# Designing a minibinder for a Streptomyces DUF3052 protein

The target is a DUF3052 family protein from Streptomyces, possibly a single domain of it.

Target sequence: MGYAETMRLRAGQAVREIGADDDTDDEIRDDVRRVTGRELLDDTSEEVADAVLWWWREGDGDLVSELTDEAGPLVEGGSIWVLTPRQGKPGHIPVLEMAELADDAGLRVRVATPLGSWTGHDLYRP

Starting binder sequence: QEEEEEEIDRELRRFLEIAENSDDPELRRAYRLFKQLMEDADEDEEAKQIQKELLLEEFKEKFAQ

In silico complex, binder last:
Amino acid sequence: MGYAETMRLRAGQAVREIGADDDTDDEIRDDVRRVTGRELLDDTSEEVADAVLWWWREGDGDLVSELTDEAGPLVEGGSIWVLTPRQGKPGHIPVLEMAELADDAGLRVRVATPLGSWTGHDLYRP
Amino acid sequence: QEEEEEEIDRELRRFLEIAENSDDPELRRAYRLFKQLMEDADEDEEAKQIQKELLLEEFKEKFAQ
Repeated sequence: MGYAETMRLRAGQAVREIGADDDTDDEIRDDVRRVTGRELLDDTSEEVADAVLWWWREGDGDLVSELTDEAGPLVEGGSIWVLTPRQGKPGHIPVLEMAELADDAGLRVRVATPLGSWTGHDLYRP
Repeated sequence: QEEEEEEIDRELRRFLEIAENSDDPELRRAYRLFKQLMEDADEDEEAKQIQKELLLEEFKEKFAQ
């Protein structure tokens, strides 16, 4: 069905977007806006997010450090969706490697699922 | 269809046995995290099956080289 429903997003949820660039999938972004009924929060917003939509490619930086910073203000039960390029594309990160990075940040991967040309990883604070 | 799902499970089990029995701490960590990932999946059996297929595809790609 739709991308936002696959990510378990609901109407009214505040979703922060990180790492958007020329390679992002506008259909995913548009579906999140449509289902939540809200614009995505950027890095200037002080609003507490219910979920994070994070476009990440291998080489973008220190994911563990950035996850640690982002997990702190996340609502209880919230999700950090880290989207990486699909297998075979530049910047892809294997699911088990993502699980190791999450573990280093004190998080767990609840599920990993295809989202178009990206792979989504639902990270949460256990 | 059931035969494909059973084959996927069998292949994943082989990877897990290698990782579980390894002297390499990184493989034992991978085993633990994989088990957690499969146990943390919610009640959605379809999502769990999609996740298994994704992980197996990653395993096959690595060894097909």

The target's site spans a helix (V95 to D103), neighbouring strands (including R108 to P114 and Y124) and the loop residues R8, Q87 and P94. The 65-residue binder faces it with helices 2 and 3 and their connecting loop. All structures and binding outcomes here are computed, not measured.

Every swap is in the binder. Each variant is built on the running best and compared with it, beginning with the starting design.

## The target's helix and strands

Binder L55, in helix 3, rests against target V95 and L96. Is L to F at position 55 predicted to weaken or strengthen the grip?

Result: Weaken it, in the model. No reliable bound arrangement emerges, perhaps because the rigid ring is too bulky for this nonpolar patch.

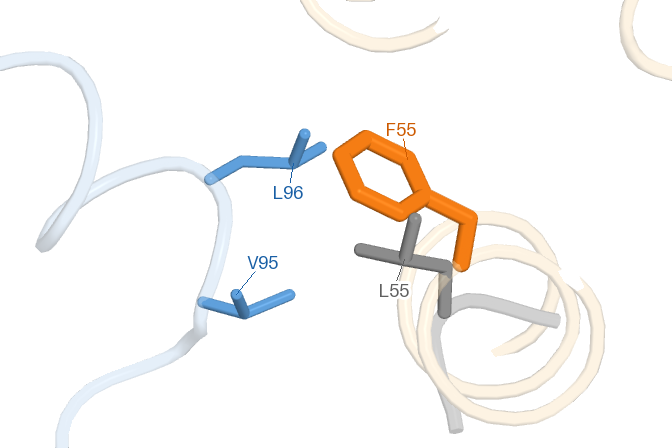
L to F at position 55 beside target V95 and L96, with the old side chain gray, the new one orange and target residues blue. Only one of the repeated predictions is pictured each time, with dashes for its possible hydrogen bonds; the text follows the consensus of the predictions, so the two can differ.

Binder Q51, in helix 3, touches target V111 and hydrogen-bonds to the A112 backbone. True or false: Q to M at position 51 would outperform the running best.

Result: True, it is predicted to bind better and becomes the running best. M51 gives up the hydrogen bond but lies against both V111 and A112, whose nonpolar side chains probably suit methionine. The salt bridge to target R8 also passes from binder D42 to D44.

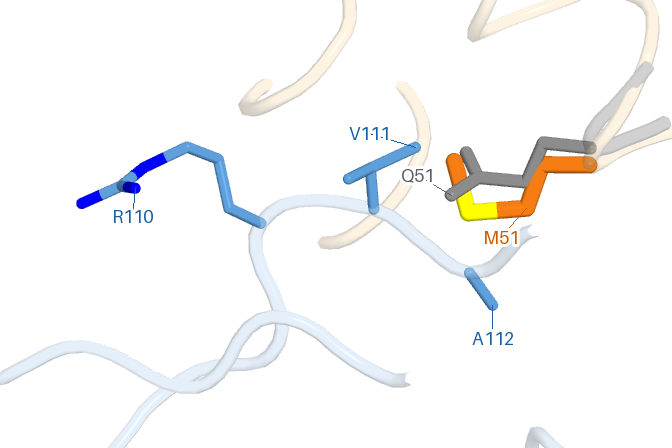
Q to M at position 51, with target R110, V111 and A112.

Binder Q36, in helix 2, leans on target R108 and hydrogen-bonds to it. Is Q to Y at position 36 better, worse or the same?

Result: Worse, by prediction. Y36 still touches R108, but without the hydrogen bond. Binder R29, D40 and D44 lose polar links too, suggesting that the ring unsettles the surrounding fit.

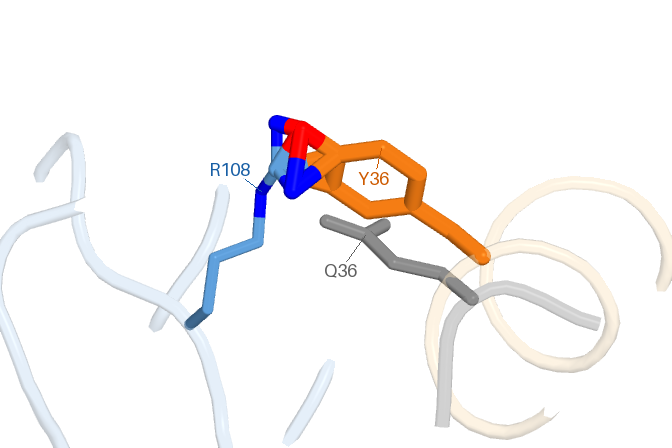
Q to Y at position 36, with target R108.

Binder A47, in helix 3, only grazes target V111. What's the likely effect of A to W at position 47?

Result: Likely a loss in predicted binding. W47 reaches both target R8 and V111, so added contact is not enough. The large ring may crowd this corner.

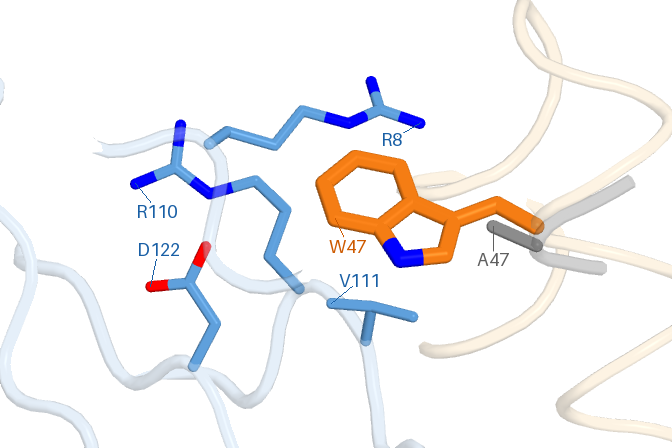
A to W at position 47, with target R8, R110, V111 and D122.

## Along helix 3

Binder E61 lies against target Q87 and hydrogen-bonds to it. Can E to D at position 61 out-bind the running best?

Result: No, the prediction is about a tie, and E61 stays. The shorter D61 makes less contact but keeps the hydrogen bond, which may be all this spot needs.

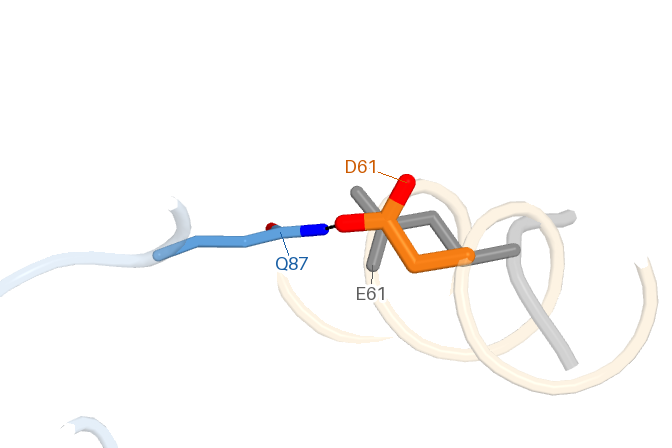
E to D at position 61, with target Q87.

Binder L55 sits against target V95 and L96. Does L to E at position 55 weaken or strengthen the modelled grip?

Result: It weakens it in the model, which cannot place the binder with confidence. Burying a charge against nonpolar side chains is probably costly. Together with the phenylalanine variant, this suggests that both shape and polarity matter here.

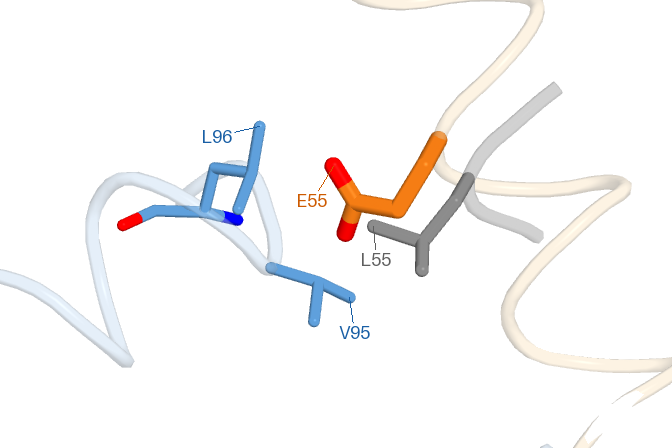
L to E at position 55, with target V95 and L96.

Binder E57 just brushes target Q87. True or false: E to Q at position 57 would outperform the running best.

Result: False, the two are predicted to roughly tie, so E57 stays. Q57 fits more closely against Q87, but this peripheral contact seems to add little.

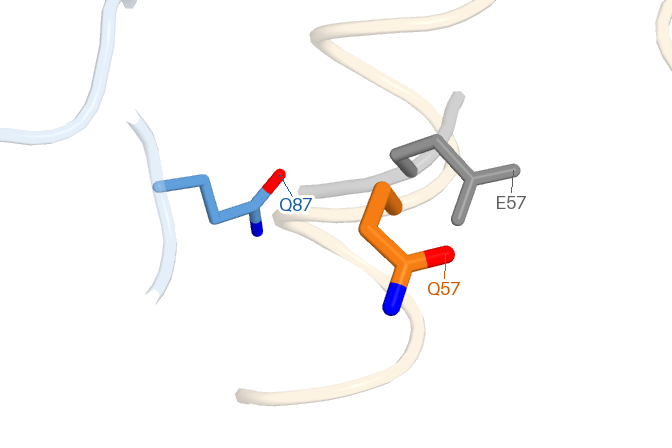
E to Q at position 57, with target Q87.

Binder A47 makes only slight contact with target V111. Is A to N at position 47 better, worse or the same?

Result: Far better, by prediction, and the swap joins M51 in the running best. N47 settles against V111. Binder D40 now lies against target R108, while D42 regains its salt bridge to R8 and forms a backbone-to-backbone hydrogen bond with R110. Binder R29 loses its links to target D103, D104 and the E100 backbone. A modest polar side chain may seat the loop against the strand in a way tryptophan does not.

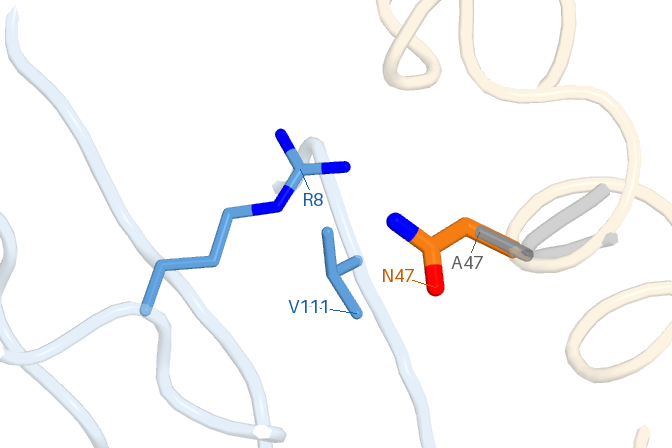
A to N at position 47, with target R8 and V111.

## Helix 2, the loop and helix 3

Binder E26, in helix 2, has no lasting contact with the target in the running best. What's the likely effect of E to M at position 26?

Result: Likely a large loss in predicted binding. M26 makes no lasting contact either, while binder D42 leaves target V111 and leans on R8. The contacts do not explain a loss this large.

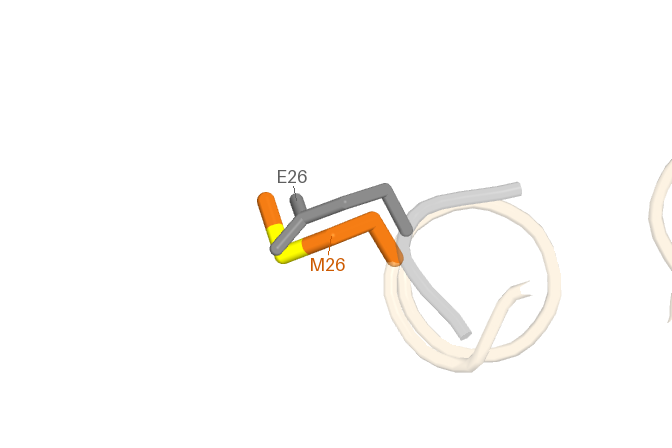
E to M at position 26, with no target residue near enough to draw.

Binder L54, in helix 3, nestles among target V95, A112, T113 and P114. Can L to M at position 54 out-bind the running best?

Result: No, it is predicted to fall short. M54 keeps only A112. Binder D42 loses its bonds to target R8 and R110, and R29 returns to its earlier partners. Leucine's branched tip probably fills this hollow better than an unbranched chain.

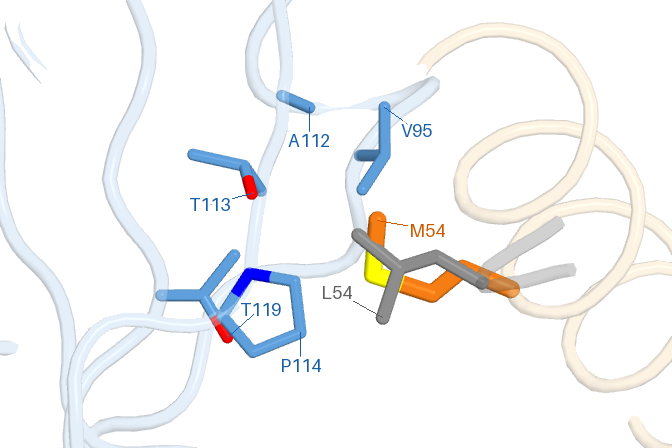
L to M at position 54, with target V95, A112, T113, P114 and T119.

Binder D40 forms a salt bridge with target R108, I50 touches T113, and E61 hydrogen-bonds to Q87. Do D to A at position 40, I to T at position 50 and E to V at position 61 together weaken or strengthen the grip?

Result: They weaken it greatly in the model. T50 touches T113 and P114, but A40 only skims V109 and R110, and V61 only skims Q87. Binder D42 also loses its backbone bond to R110. The missing polar links are a plausible cause, though no single swap can be blamed.

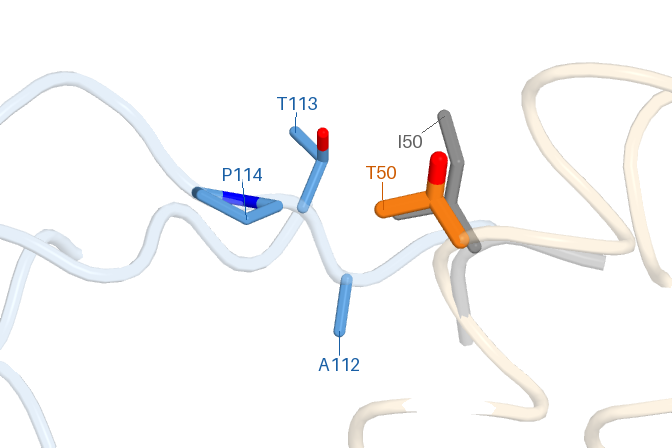
I to T at position 50, with target A112, T113 and P114.

Binder D44, in the loop, now holds no persistent target contact. True or false: D to S at position 44 would outperform the running best.

Result: False, it is predicted to underperform by a wide margin. S44 also stays clear of the target, yet the salt bridges from binder D40 to target R108 and from D42 to R8 disappear. D44 may help shape the loop or supply negative charge near these arginines.

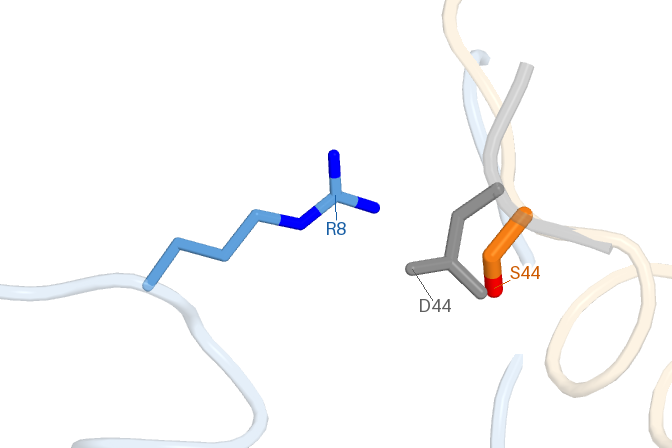
D to S at position 44, with target R8.

## The nonpolar centre and its charged rim

Binder L33, in helix 2, touches target L96 and E100, M51 touches A112, and L55 touches V95 and L96. Is a variant with L to N at position 33, M to R at position 51 and L to M at position 55 better, worse or the same?

Result: Far worse, by prediction, with no dependable placement on the target. Bringing polar and charged groups into the nonpolar centre is a likely cause, but the three effects cannot be separated.

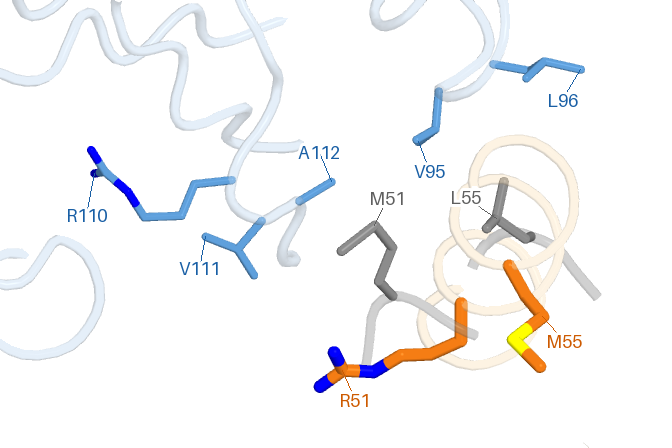
M to R at position 51 and L to M at position 55, with target V95, L96, R110, V111 and A112.

Binder A30 and F34, in helix 2, graze target L96, and N47 rests on V111. What's the likely effect of A to D at position 30, F to M at position 34 and N to S at position 47?

Result: Likely a large loss in predicted binding. D30 puts a charge against L96, M34 remains marginal, and S47 only brushes R8 and V111. Binder D40 and D42 lose their salt bridges, though E43 gains one with target R8. The charge at 30 or the looser fit at 47 could each contribute.

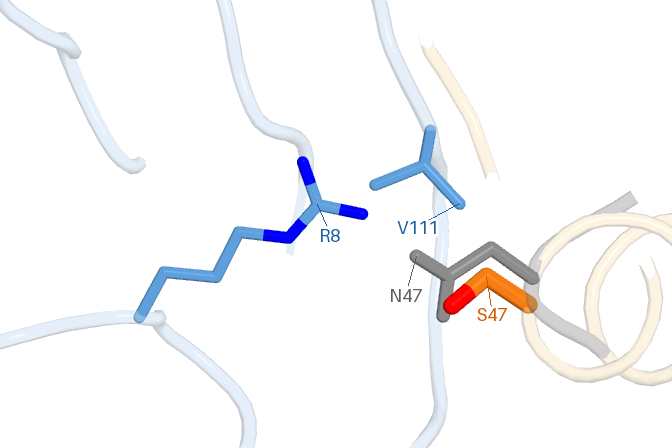
N to S at position 47, with target R8 and V111.

Binder L54 contacts target V95 and A112 through P114. Can L to R at position 54 out-bind the running best?

Result: No, it is predicted to fall far short. R54 only grazes Q87 and V95, and binder D42 loses its hold on R110 and V111. A long, charged side chain appears ill-suited to this largely nonpolar hollow.

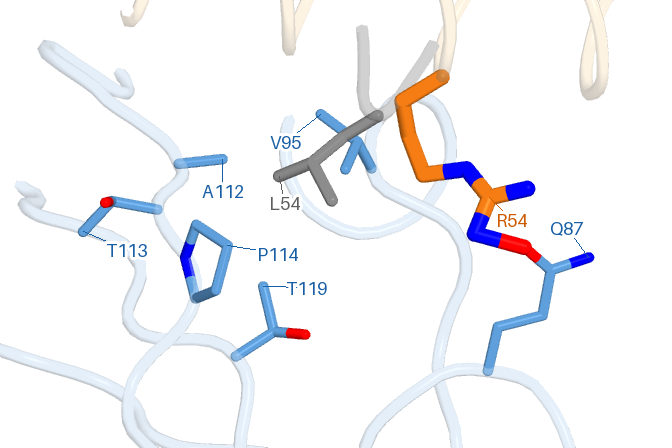
L to R at position 54, with target Q87, V95, A112, T113, P114 and T119.

Binder D40 pairs with target R108, D42 engages R8, R110 and V111, and E57 brushes Q87. Do D to V at position 40, D to F at position 42 and E to M at position 57 weaken or strengthen the grip?

Result: They weaken it sharply in the model, leaving no trustworthy bound structure. Removing the acids that face target arginines is the likeliest reason, although none of these swaps is tested alone.

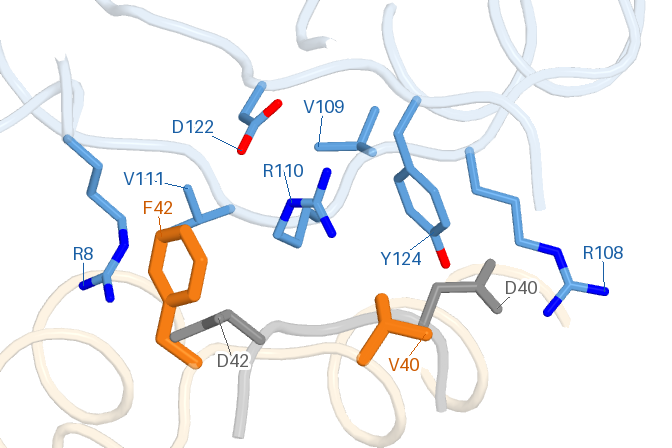
D to F at position 42 and D to V at position 40, with target residues including R8, R108, R110 and V111.

Binder L54 spans target V95 and the A112 to P114 stretch. True or false: L to V at position 54 would outperform the running best.

Result: False, it is predicted to underperform heavily. V54 reaches only P114. Valine is nonpolar and branched, but probably too short to bridge the target's helix and strand.

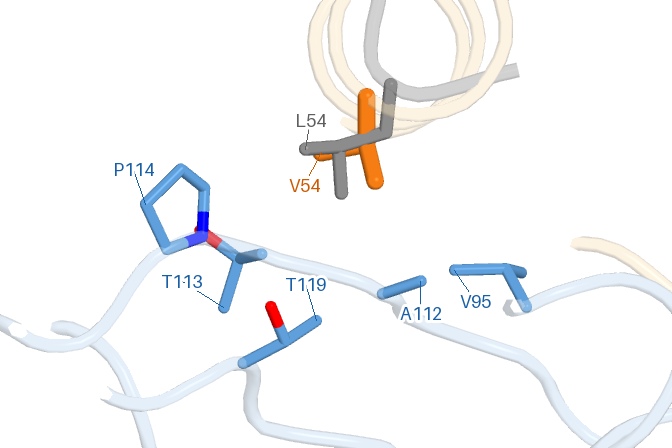
L to V at position 54, with target V95, A112, T113, P114 and T119.

In helix 3, binder N47 touches target V111, L54 fills its hollow, and F59 grazes L96. Is a variant with N to L at position 47, L to W at position 54 and F to L at position 59 better, worse or the same?

Result: Far worse, by prediction. L47 still touches V111, W54 keeps leucine's partners and adds T119, and L59 meets L96. However, binder D42 loses its R110 backbone bond and V111 contact, and I50 leaves T113. Extra bulk may lift the binder from the strand, but no one swap is isolated.

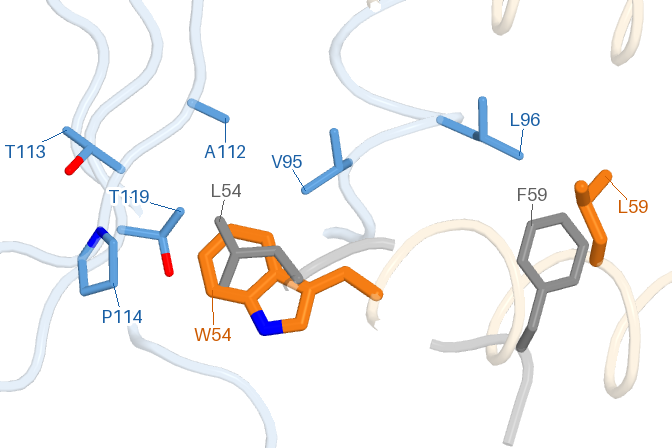
L to W at position 54 and F to L at position 59, with target residues including V95, L96, P114 and T119.

Binder I8, in helix 1, has no stable target contact, L33 touches target L96 and E100, and Q36 now only brushes D103 and R108. What's the likely effect of I to V at position 8, L to V at position 33 and Q to R at position 36?

Result: Likely a gain in predicted binding, and all three swaps enter the running best. V8 stays off the target and V33 keeps leucine's partners. R36 forms a salt bridge with D103, though it also sits near the like charge of R108. That bridge may explain the gain, but the credit belongs to the set.

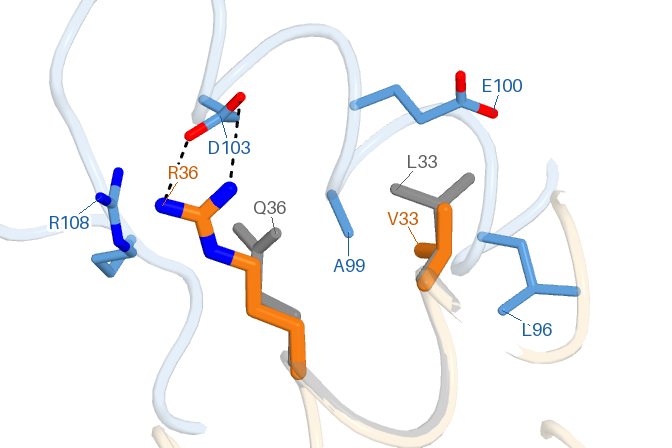
L to V at position 33 and Q to R at position 36, with target L96, A99, E100, D103 and R108.

## The whole interface

The overall best design carries V8, V33, R36, N47 and M51. It is predicted to bind far better than the starting design, with a confidently modelled interface.

Final binder sequence: QEEEEEEVDRELRRFLEIAENSDDPELRRAYRVFKRLMEDADEDEENKQIMKELLLEEFKEKFAQ

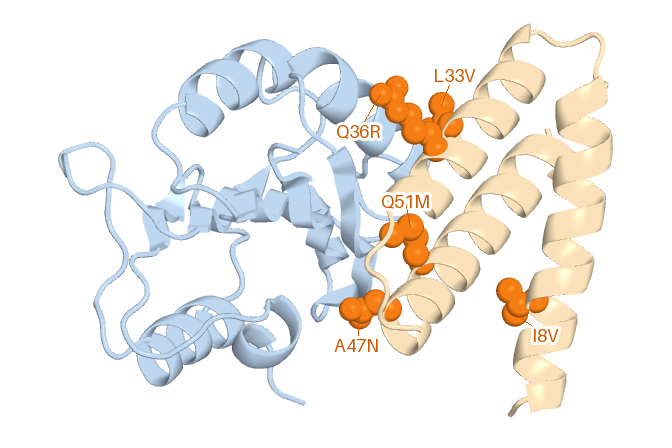
The final complex, with the target pale blue, the binder pale orange and side chains that differ from the start as orange spheres.

The predictions favor a closely fitted nonpolar centre. Leucine is preferred at binder position 54, between target V95 and A112 to P114, and at 55, against V95 and L96. Methionine at 51 covers V111 and A112, with asparagine at 47 beside V111. Binder V33, L37 and I50 extend the contact to target L96, V109 and T113 respectively.

Around this centre, the favored design matches charges. Binder D40 and D42 face target R108 and R8, with the D42 backbone bonded to R110, while binder R29 and R36 face target E100 and D103. Binder E58 hydrogen-bonds to the backbone of target V95 and L96. Near target Q87, conservative swaps at binder positions 57 and 61 make little predicted difference.

The predictions disfavor aromatic rings at binder positions 36, 47 and 55, charge at 54 or 55, and shorter or unbranched replacements for L54. They also favor keeping the acids at 40 and 42, along with E26 and D44, whose replacement is costly even though they have no lasting target contact.